Nanobody Replacements Against a PA4642 Family Protein

The target is a PA4642 family protein from an unclassified Congregibacter.

Target sequence: MRKDKAKVLDEQWDDERVASFLEPRPGDGENADFRLLLRAYQSMRDSDFARFLPLFCSAGRDINAVGDEGKTLLQEVSEHRYGTAYAEVLKTHGATEGAG

Starting nanobody: QVQLVESGGGLVQPRGSLRLSCAASGFTSHILLLSWYRQAPGKEREMVSTILLISGSTNYSDSVKGRFTISRDNAKNTVYLHMNSLKPEDTAVYYCNAFVLDGSPWGQGTQVTVSS

Everything said here about structure and binding is computed by a structure prediction model, not measured, and real binding may differ.

1. What does His30→Pro do in CDR1, the first binding loop (residues are numbered in order along each chain)? In the starting design, His30 makes no steady contact with the target. The predicted effect is neutral: the variant comes out about level, so His30 stays. Pro30 only grazes the target's Asp15. The likely reason is that the old side chain contributed little here, leaving little to lose.

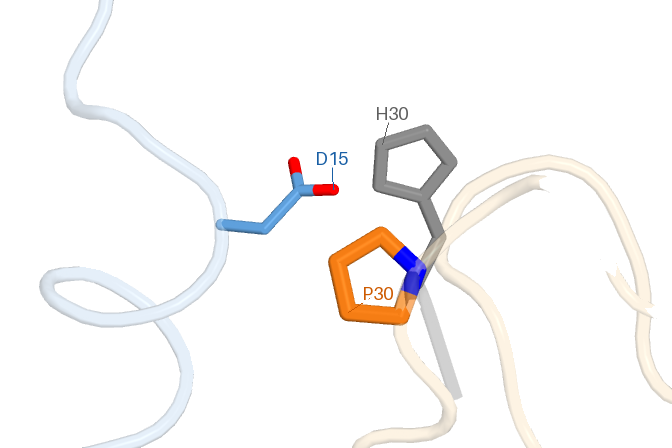
His30→Pro beside the target's Asp15, with the old side chain in gray, the new one in orange and the target's residues in blue. In every panel, a dashed line is a polar contact in that particular model; the discussion ignores those that don't recur across predictions.

2. What if three positions gain large aromatic side chains at once: Ser35→Tyr in CDR1, Thr50→Trp in CDR2 and Leu101→Tyr in CDR3? Ser35 lightly touches the target's Ser58, Thr50 packs against its Ala59, and Leu101 lies against its Asp15 and Arg51. This variant is predicted to weaken binding greatly, and the best design so far is unchanged. The model no longer places the binder reliably, so there are no new contacts to read. Added bulk may be hard to fit, but the three replacements cannot be told apart.

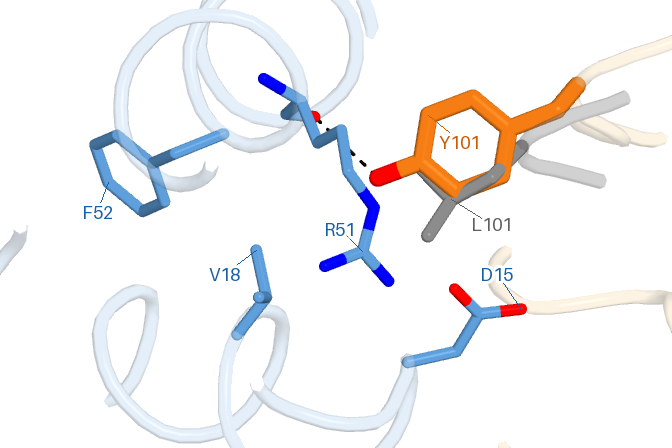
Leu101→Tyr near the target's Asp15, Val18, Arg51 and Phe52.

3. How does the interface respond to Leu33→Met in CDR1 together with Ser57→Asn in CDR2? Leu33 packs against the target's Leu55, Ser58 and Ala59, while Ser57 hydrogen-bonds to its Glu23. The pair is disfavored by the calculation, by a plain margin, and neither replacement is kept. Met33 holds all three of the old contacts. Asn57 loses the hydrogen bond and merely brushes the target's Leu22 and Pro24, though Leu52 and Ser55 pick up some packing on Ala19 and Glu23. The lost polar contact to Glu23 is a plausible cause, not a proven one.

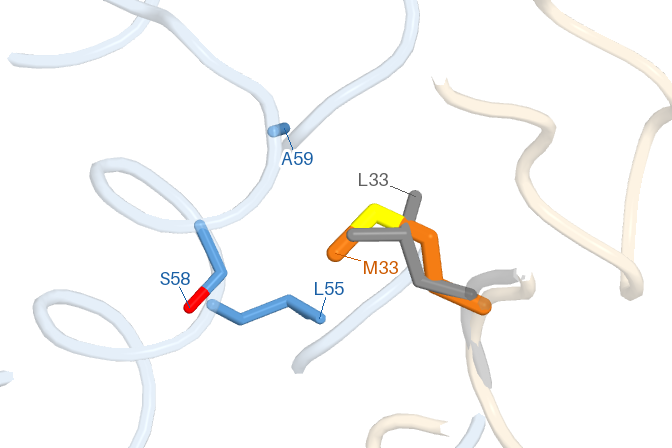
Leu33→Met against the target's Leu55, Ser58 and Ala59.

4. Can Leu52→Phe and Ser55→Gly in CDR2 work alongside Leu101→Ile in CDR3? Leu52 packs on the target's Leu22, Ser55 hydrogen-bonds to Glu23, and Leu101 rests on Asp15 and Arg51. The variant is expected to be a much weaker binder, so the best design so far remains the starting one. No dependable placement emerges. Glycine has no side chain with which to keep the bond to Glu23, which may contribute, but the shares of the three replacements stay unknown.

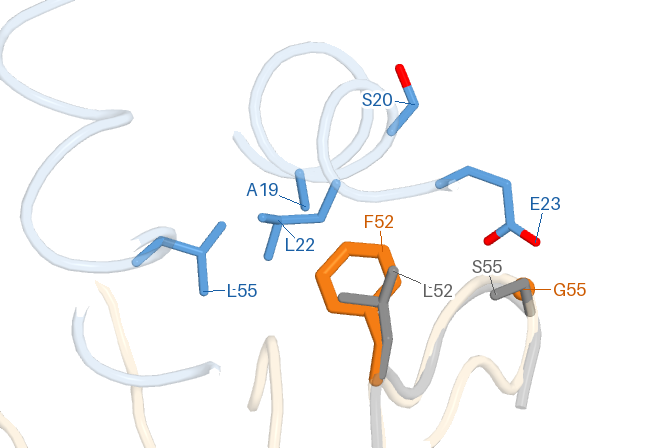
Leu52→Phe and Ser55→Gly, with the variant laid onto the earlier design's pose, near the target's Ala19, Ser20, Leu22, Glu23 and Leu55.

5. What follows from three modest changes, Leu34→Val in CDR1, Ile54→Val in CDR2 and Ser104→Gln in CDR3? Only Ile54 has steady contacts beforehand, packing on the target's Glu16, Ala19 and Ser20; the other two have none. The combination is predicted to destabilize the complex, plainly though not drastically, and is set aside. The binder's position becomes uncertain. Valine is slightly smaller than isoleucine and could fill this patch less well, yet nothing here separates that effect from the other two replacements.

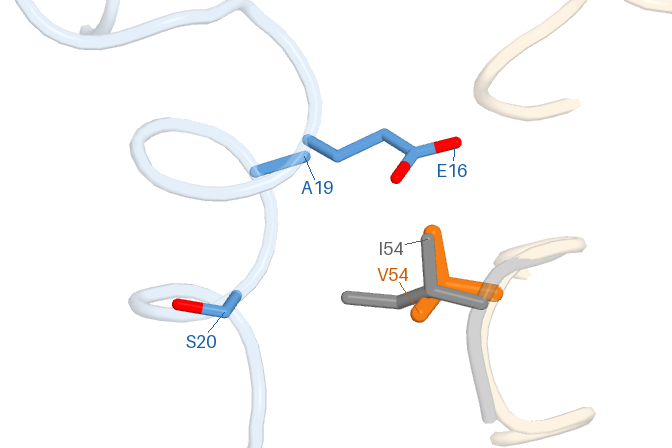
Ile54→Val by the target's Glu16, Ala19 and Ser20.

6. What becomes of CDR2 when Thr50→Ser, Leu52→Phe and Asn59→Arg arrive together? Thr50 packs on the target's Ala59, Leu52 on its Leu22, and the side chain of Asn59 hydrogen-bonds to the backbone of Ala59. The predicted effect is strongly negative, and all three old residues stay. The model cannot settle the binder on the surface. Arginine is much larger than asparagine and charged, so it may not replace that compact polar contact, but the trio hides which replacement matters most.

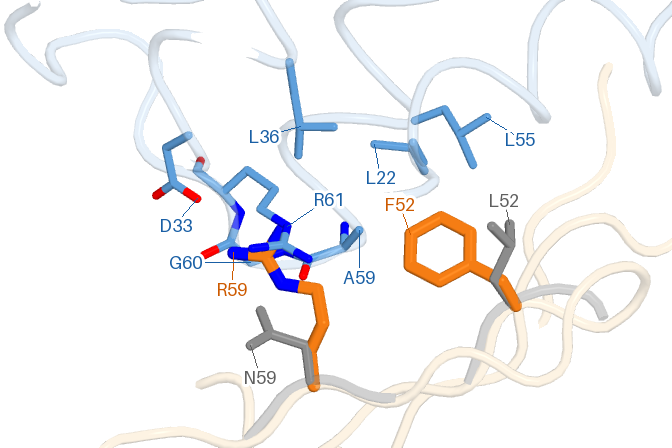
Leu52→Phe and Asn59→Arg, with the variant laid onto the earlier design's pose, near the target's Leu22, Asp33, Leu36, Leu55, Ala59, Gly60 and Arg61.

7. Does the site accept Leu33→Pro in CDR1 with Asn59→Glu in CDR2? Leu33 packs on the target's Leu55, Ser58 and Ala59; Asn59 bonds through its side chain to the backbone of Ala59. The calculation disfavors this variant by a wide margin, and nothing is carried forward. Again the interface cannot be placed with any assurance. Proline offers less nonpolar surface than leucine and glutamate brings a negative charge, so either could hurt; the pair does not say which does.

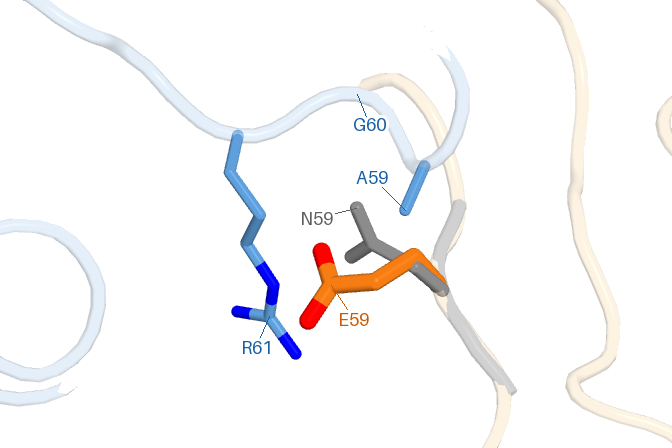
Asn59→Glu, with the variant laid onto the earlier design's pose, near the target's Ala59, Gly60 and Arg61.

8. How much do Leu32→His in CDR1 and Phe99→Tyr in CDR3 alter the binding surface? Leu32 packs on the target's Asp15 and Leu55, and Phe99 on its Pro54, Leu55 and Ser58. Together the replacements are predicted to weaken binding severely, so both old residues remain. The modelled contacts dissolve into uncertainty. Both new side chains are more polar than the old ones, which suits a mostly nonpolar patch around Leu55 poorly, although their separate effects are not isolated.

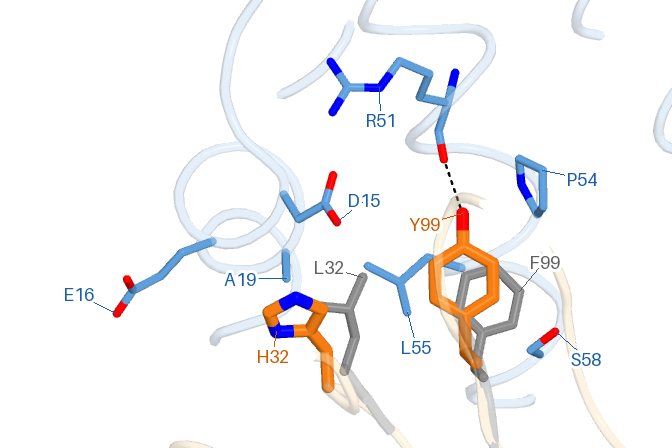
Leu32→His and Phe99→Tyr near the target's Asp15, Glu16, Ala19, Arg51, Pro54, Leu55 and Ser58.

9. Is Leu52→Ile, a single replacement in CDR2, a small matter? The two side chains have the same atoms in a different branching, and Leu52 packs on the target's Leu22. The variant is expected to be a far weaker binder, and Leu52 is retained. The model loses its firm placement of the binder. Because this replacement stands alone, the loss belongs to it; the changed shape is the likeliest reason, though the contacts do not explain so large a drop.

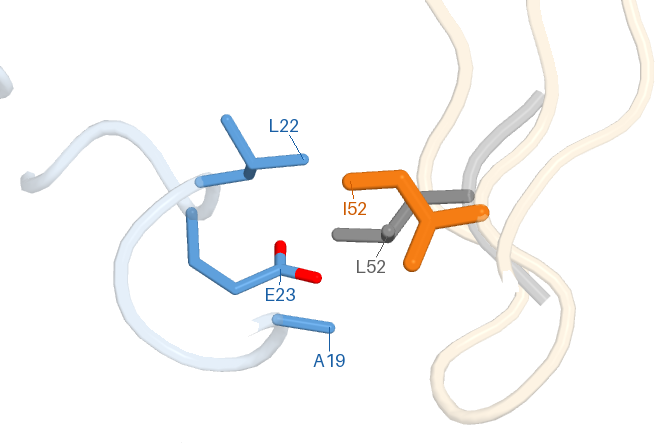
Leu52→Ile near the target's Ala19, Leu22 and Glu23.

10. What happens around the target's Glu23 when Ser55→Asn and Ser57→Arg are made together in CDR2? Both serines hydrogen-bond to that glutamate in the best design so far. The predicted effect is negative and large, and both serines stay. No reliable arrangement is left to inspect. Arginine's positive charge might have been expected to attract Glu23, so charge alone does not account for the result; the extra size of both side chains may be the difficulty.

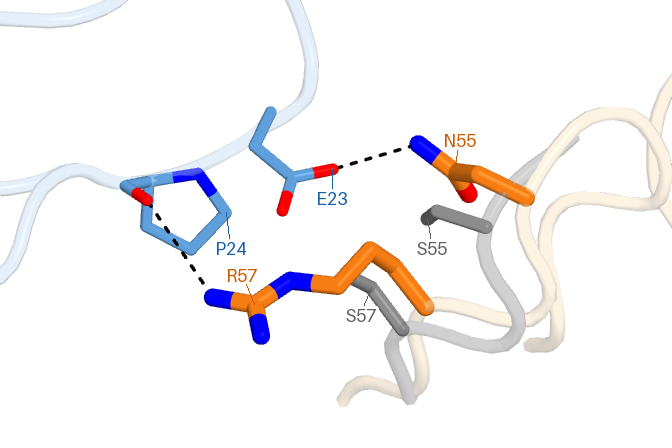
Ser55→Asn and Ser57→Arg near the target's Glu23 and Pro24.

11. What does Leu101→Phe, made alone in CDR3, do where leucine packs on the target's Asp15 and Arg51? It is predicted to strengthen binding, by a plain margin, and Phe101 joins the best design so far. Phe101 keeps both contacts and adds packing on the target's Val18. A larger, fully nonpolar side chain probably covers more of this patch.

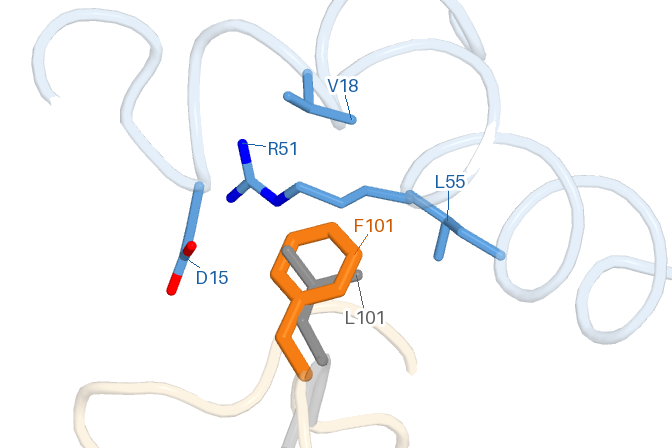
Leu101→Phe near the target's Asp15, Val18, Arg51 and Leu55.

12. With Phe101 in place, how do Thr50→Ile in CDR2 and Phe99→Asn and Phe101→His in CDR3 fare as a set? Thr50 packs on the target's Ala59 and hydrogen-bonds to its backbone; Phe99 covers Pro54, Leu55 and Ser58; Phe101 covers Asp15, Val18 and Arg51. The set is predicted to destabilize the complex strongly, and the best design so far stands. The binder has no trustworthy position. Two nonpolar aromatic surfaces give way to more polar side chains, a likely but unseparated cause.

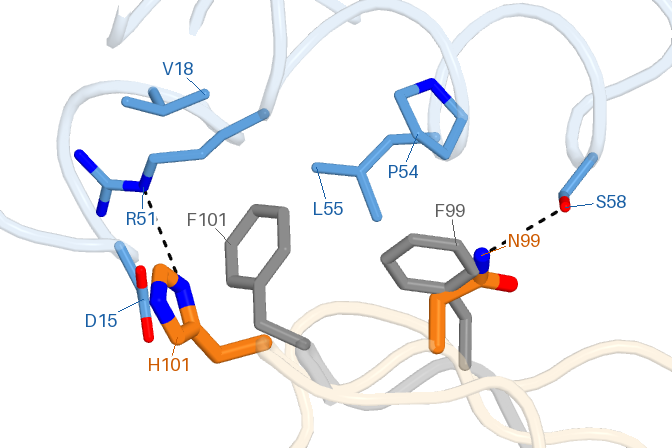
Phe99→Asn and Phe101→His near the target's Asp15, Val18, Arg51, Pro54, Leu55 and Ser58.

13. Can CDR2 trade a nonpolar side chain for a polar one, with Leu52→Asn and Ser55→Gly made together? Leu52 packs on the target's Leu22, and Ser55 hydrogen-bonds to Glu23. The pair is favored by the calculation, plainly, and both replacements are carried forward. Asn52 still packs on Leu22 and now hydrogen-bonds to Glu23 and to the backbone of Ala19. Gly55 only skims Glu23, while the backbone of Ser57 adds a bond to that residue. The new polar contacts probably outweigh the one lost at position 55, but the two replacements are not tested apart.

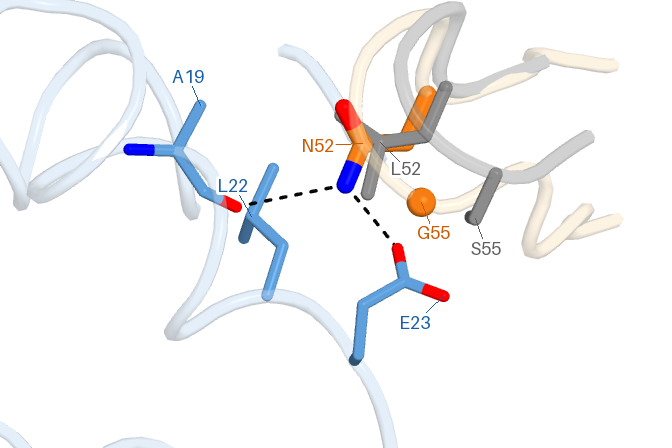
Leu52→Asn and Ser55→Gly near the target's Ala19, Leu22 and Glu23.

14. What is the result of Leu33→Tyr in CDR1, Ser57→Tyr in CDR2 and Phe99→Asn in CDR3? Leu33 packs on the target's Leu55, Ser58 and Ala59; Ser57 bonds to Glu23 through both side chain and backbone; Phe99 packs on Pro54, Leu55 and Ser58. The variant is expected to bind far more weakly, and none of it is kept. Its placement is too uncertain to give contacts. Losing the nonpolar face of Phe99 is one plausible factor among three.

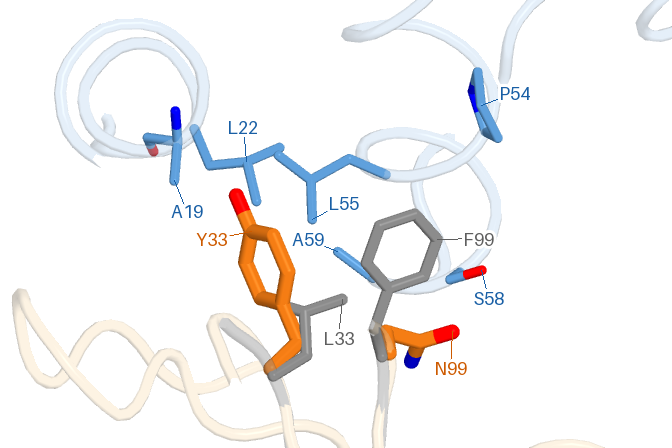
Leu33→Tyr and Phe99→Asn, with the variant laid onto the earlier design's pose, near the target's Ala19, Leu22, Pro54, Leu55, Ser58 and Ala59.

15. How do Thr50→Ile and Ile54→Val in CDR2 combine with Phe101→Tyr in CDR3? Thr50 packs on the target's Ala59, Ile54 on Glu16, Ala19 and Ser20, and Phe101 on Asp15 and Arg51. The predicted effect is strongly negative, leaving the best design so far as it was. The whole binder shifts: Ile50 and Val54 have no steady contacts, Tyr101 lightly touches Arg51 and Pro54, and Leu32 loses its packing on Ala19. Tyrosine's added polar group may suit the patch less well, but the shift has no single proven cause.

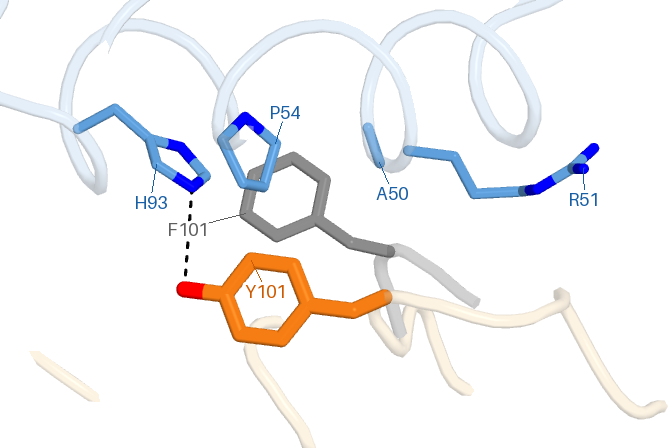
Phe101→Tyr, with the old binder laid onto the new pose, near the target's Ala50, Arg51, Pro54 and His93.

16. What does a negative charge do at the CDR3 position where Phe101 packs on the target's Asp15 and Arg51, in the single replacement Phe101→Glu? It is predicted to weaken binding greatly, and Phe101 stays. The model finds no firm placement. Glutamate gives up the aromatic surface and sets a negative charge near Asp15, which likely outweighs any attraction to Arg51.

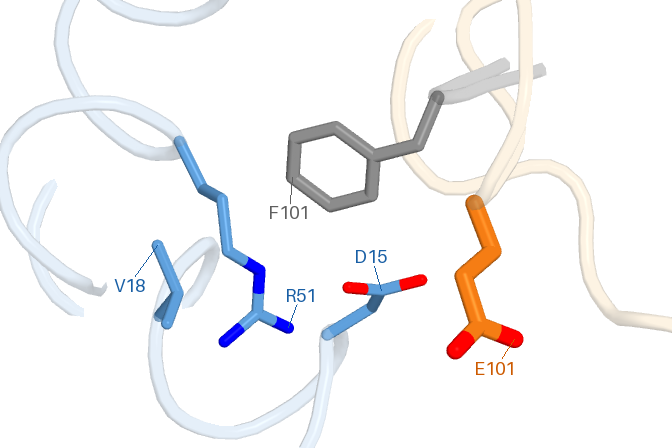
Phe101→Glu near the target's Asp15, Val18 and Arg51.

17. Do Thr50→Ile and Asn59→Val in CDR2 pair well with Phe99→Trp in CDR3? Thr50 packs on the target's Ala59, Asn59 hydrogen-bonds through its side chain to the backbone of Ala59 and Gly60, and Phe99 packs on Pro54, Leu55 and Ser58. The calculation disfavors the trio heavily, and it is dropped. Yet Ile50 keeps its packing, and Trp99 keeps all of its own and adds a hydrogen bond to Ser58. Val59 lightly touches Ala59, Gly60 and Arg61 but cannot make side-chain hydrogen bonds. That loss may matter, though the contacts do not fully explain so large a fall.

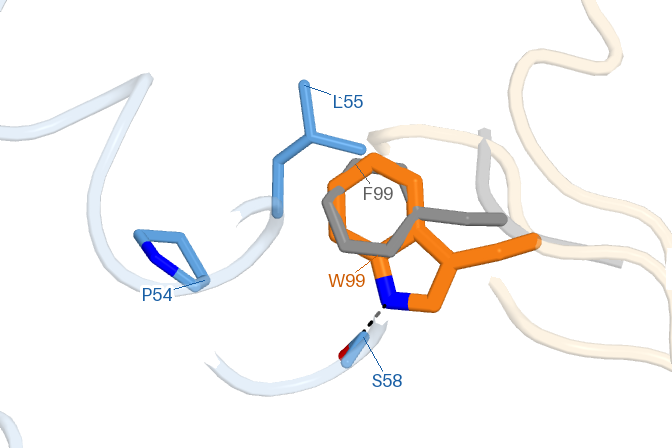
Phe99→Trp against the target's Pro54, Leu55 and Ser58.

18. How much rests on the aromatic ring of Phe99 in CDR3, when Phe99→Ser is made alone? The ring packs on the target's Pro54, Leu55 and Ser58. This variant is predicted to be a weaker binder, by a plain margin, so Phe99 is kept. Ser99 has only slight contact with Leu55 and Ser58, while Leu33 gains packing on Leu22. The small, polar side chain probably leaves too much nonpolar surface uncovered.

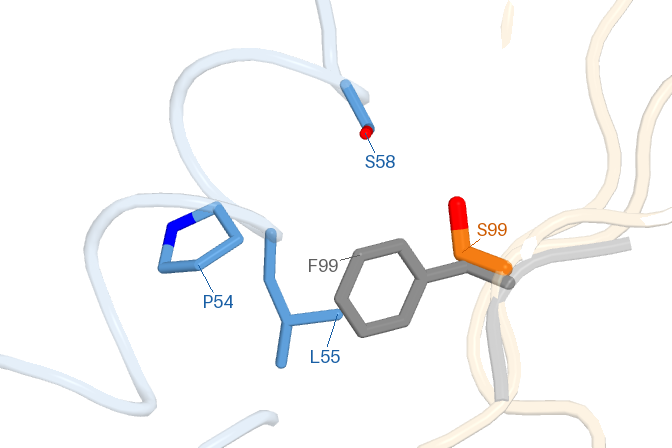
Phe99→Ser near the target's Pro54, Leu55 and Ser58.

19. What if His30→Pro in CDR1, Ile54→Val in CDR2 and Val100→Thr in CDR3 are made together? Neither His30 nor Val100 has a steady contact, while Ile54 packs on the target's Glu16, Ala19 and Ser20. The combination is predicted to stabilize the complex, by a plain margin, and all three replacements are carried forward. Pro30 now packs on Glu16, Val54 keeps all its contacts, and Thr100 still has none. Phe101 also gains packing on Val18 and Leu55. Wider nonpolar contact is a likely reason, but credit cannot be divided among the three.

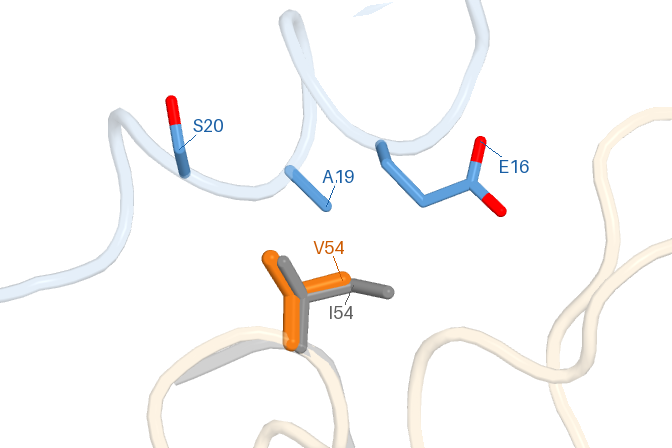
Ile54→Val near the target's Glu16, Ala19 and Ser20.

The last variant is the overall best, and is predicted to bind far more strongly than the starting design. It carries His30→Pro, Leu52→Asn, Ile54→Val, Ser55→Gly, Val100→Thr and Leu101→Phe.

Final sequence: QVQLVESGGGLVQPRGSLRLSCAASGFTSPILLLSWYRQAPGKEREMVSTINLVGGSTNYSDSVKGRFTISRDNAKNTVYLHMNSLKPEDTAVYYCNAFTFDGSPWGQGTQVTVSS

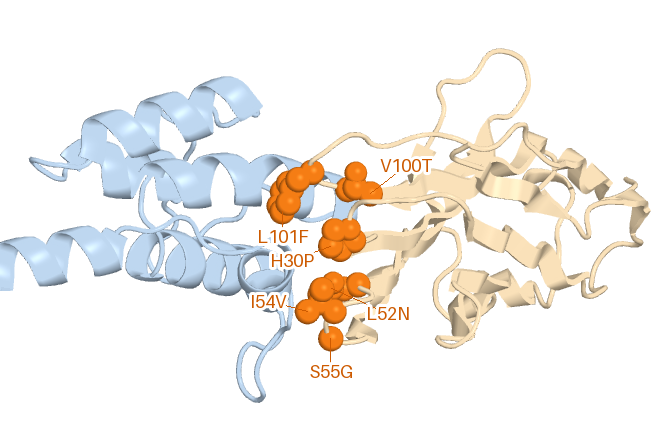
The whole final complex, with the target in pale blue, the binder in pale orange and the side chains that differ from the start as orange spheres.

What this target wants from a binder

The predictions favor a nonpolar core built from CDR1 and CDR3. Position 101 has the clearest lesson: phenylalanine beats leucine and glutamate fails badly, each tested alone, against the target's Asp15, Val18 and Arg51. Tyrosine, histidine and isoleucine also fare badly there, but only in company. Position 99 needs a broad nonpolar side chain over Pro54, Leu55 and Ser58; serine alone is worse, and tyrosine, asparagine and tryptophan appear only in losing combinations. Leucines at 32 and 33 supply more of this surface, and no variant that replaces either is favored.

CDR2 calls for compact polar contacts beside small nonpolar ones. Asparagine at 52, paired with glycine at 55, is favored and reaches the target's Glu23 and the backbone of Ala19. Isoleucine at 52 is harmful by itself, and phenylalanine is found only in losing groups. Serine at 57 and asparagine at 59 are best left alone on present evidence, since every variant that changes them is disfavored, always with other replacements. Threonine at 50 carries the same caution. Valine at 54 is acceptable in the final combination, despite two losing ones.

What the predictions advise against is charge at 101, loss of the nonpolar surface at 99, and crowding CDR2 with large side chains, the last being an inference from mixed variants.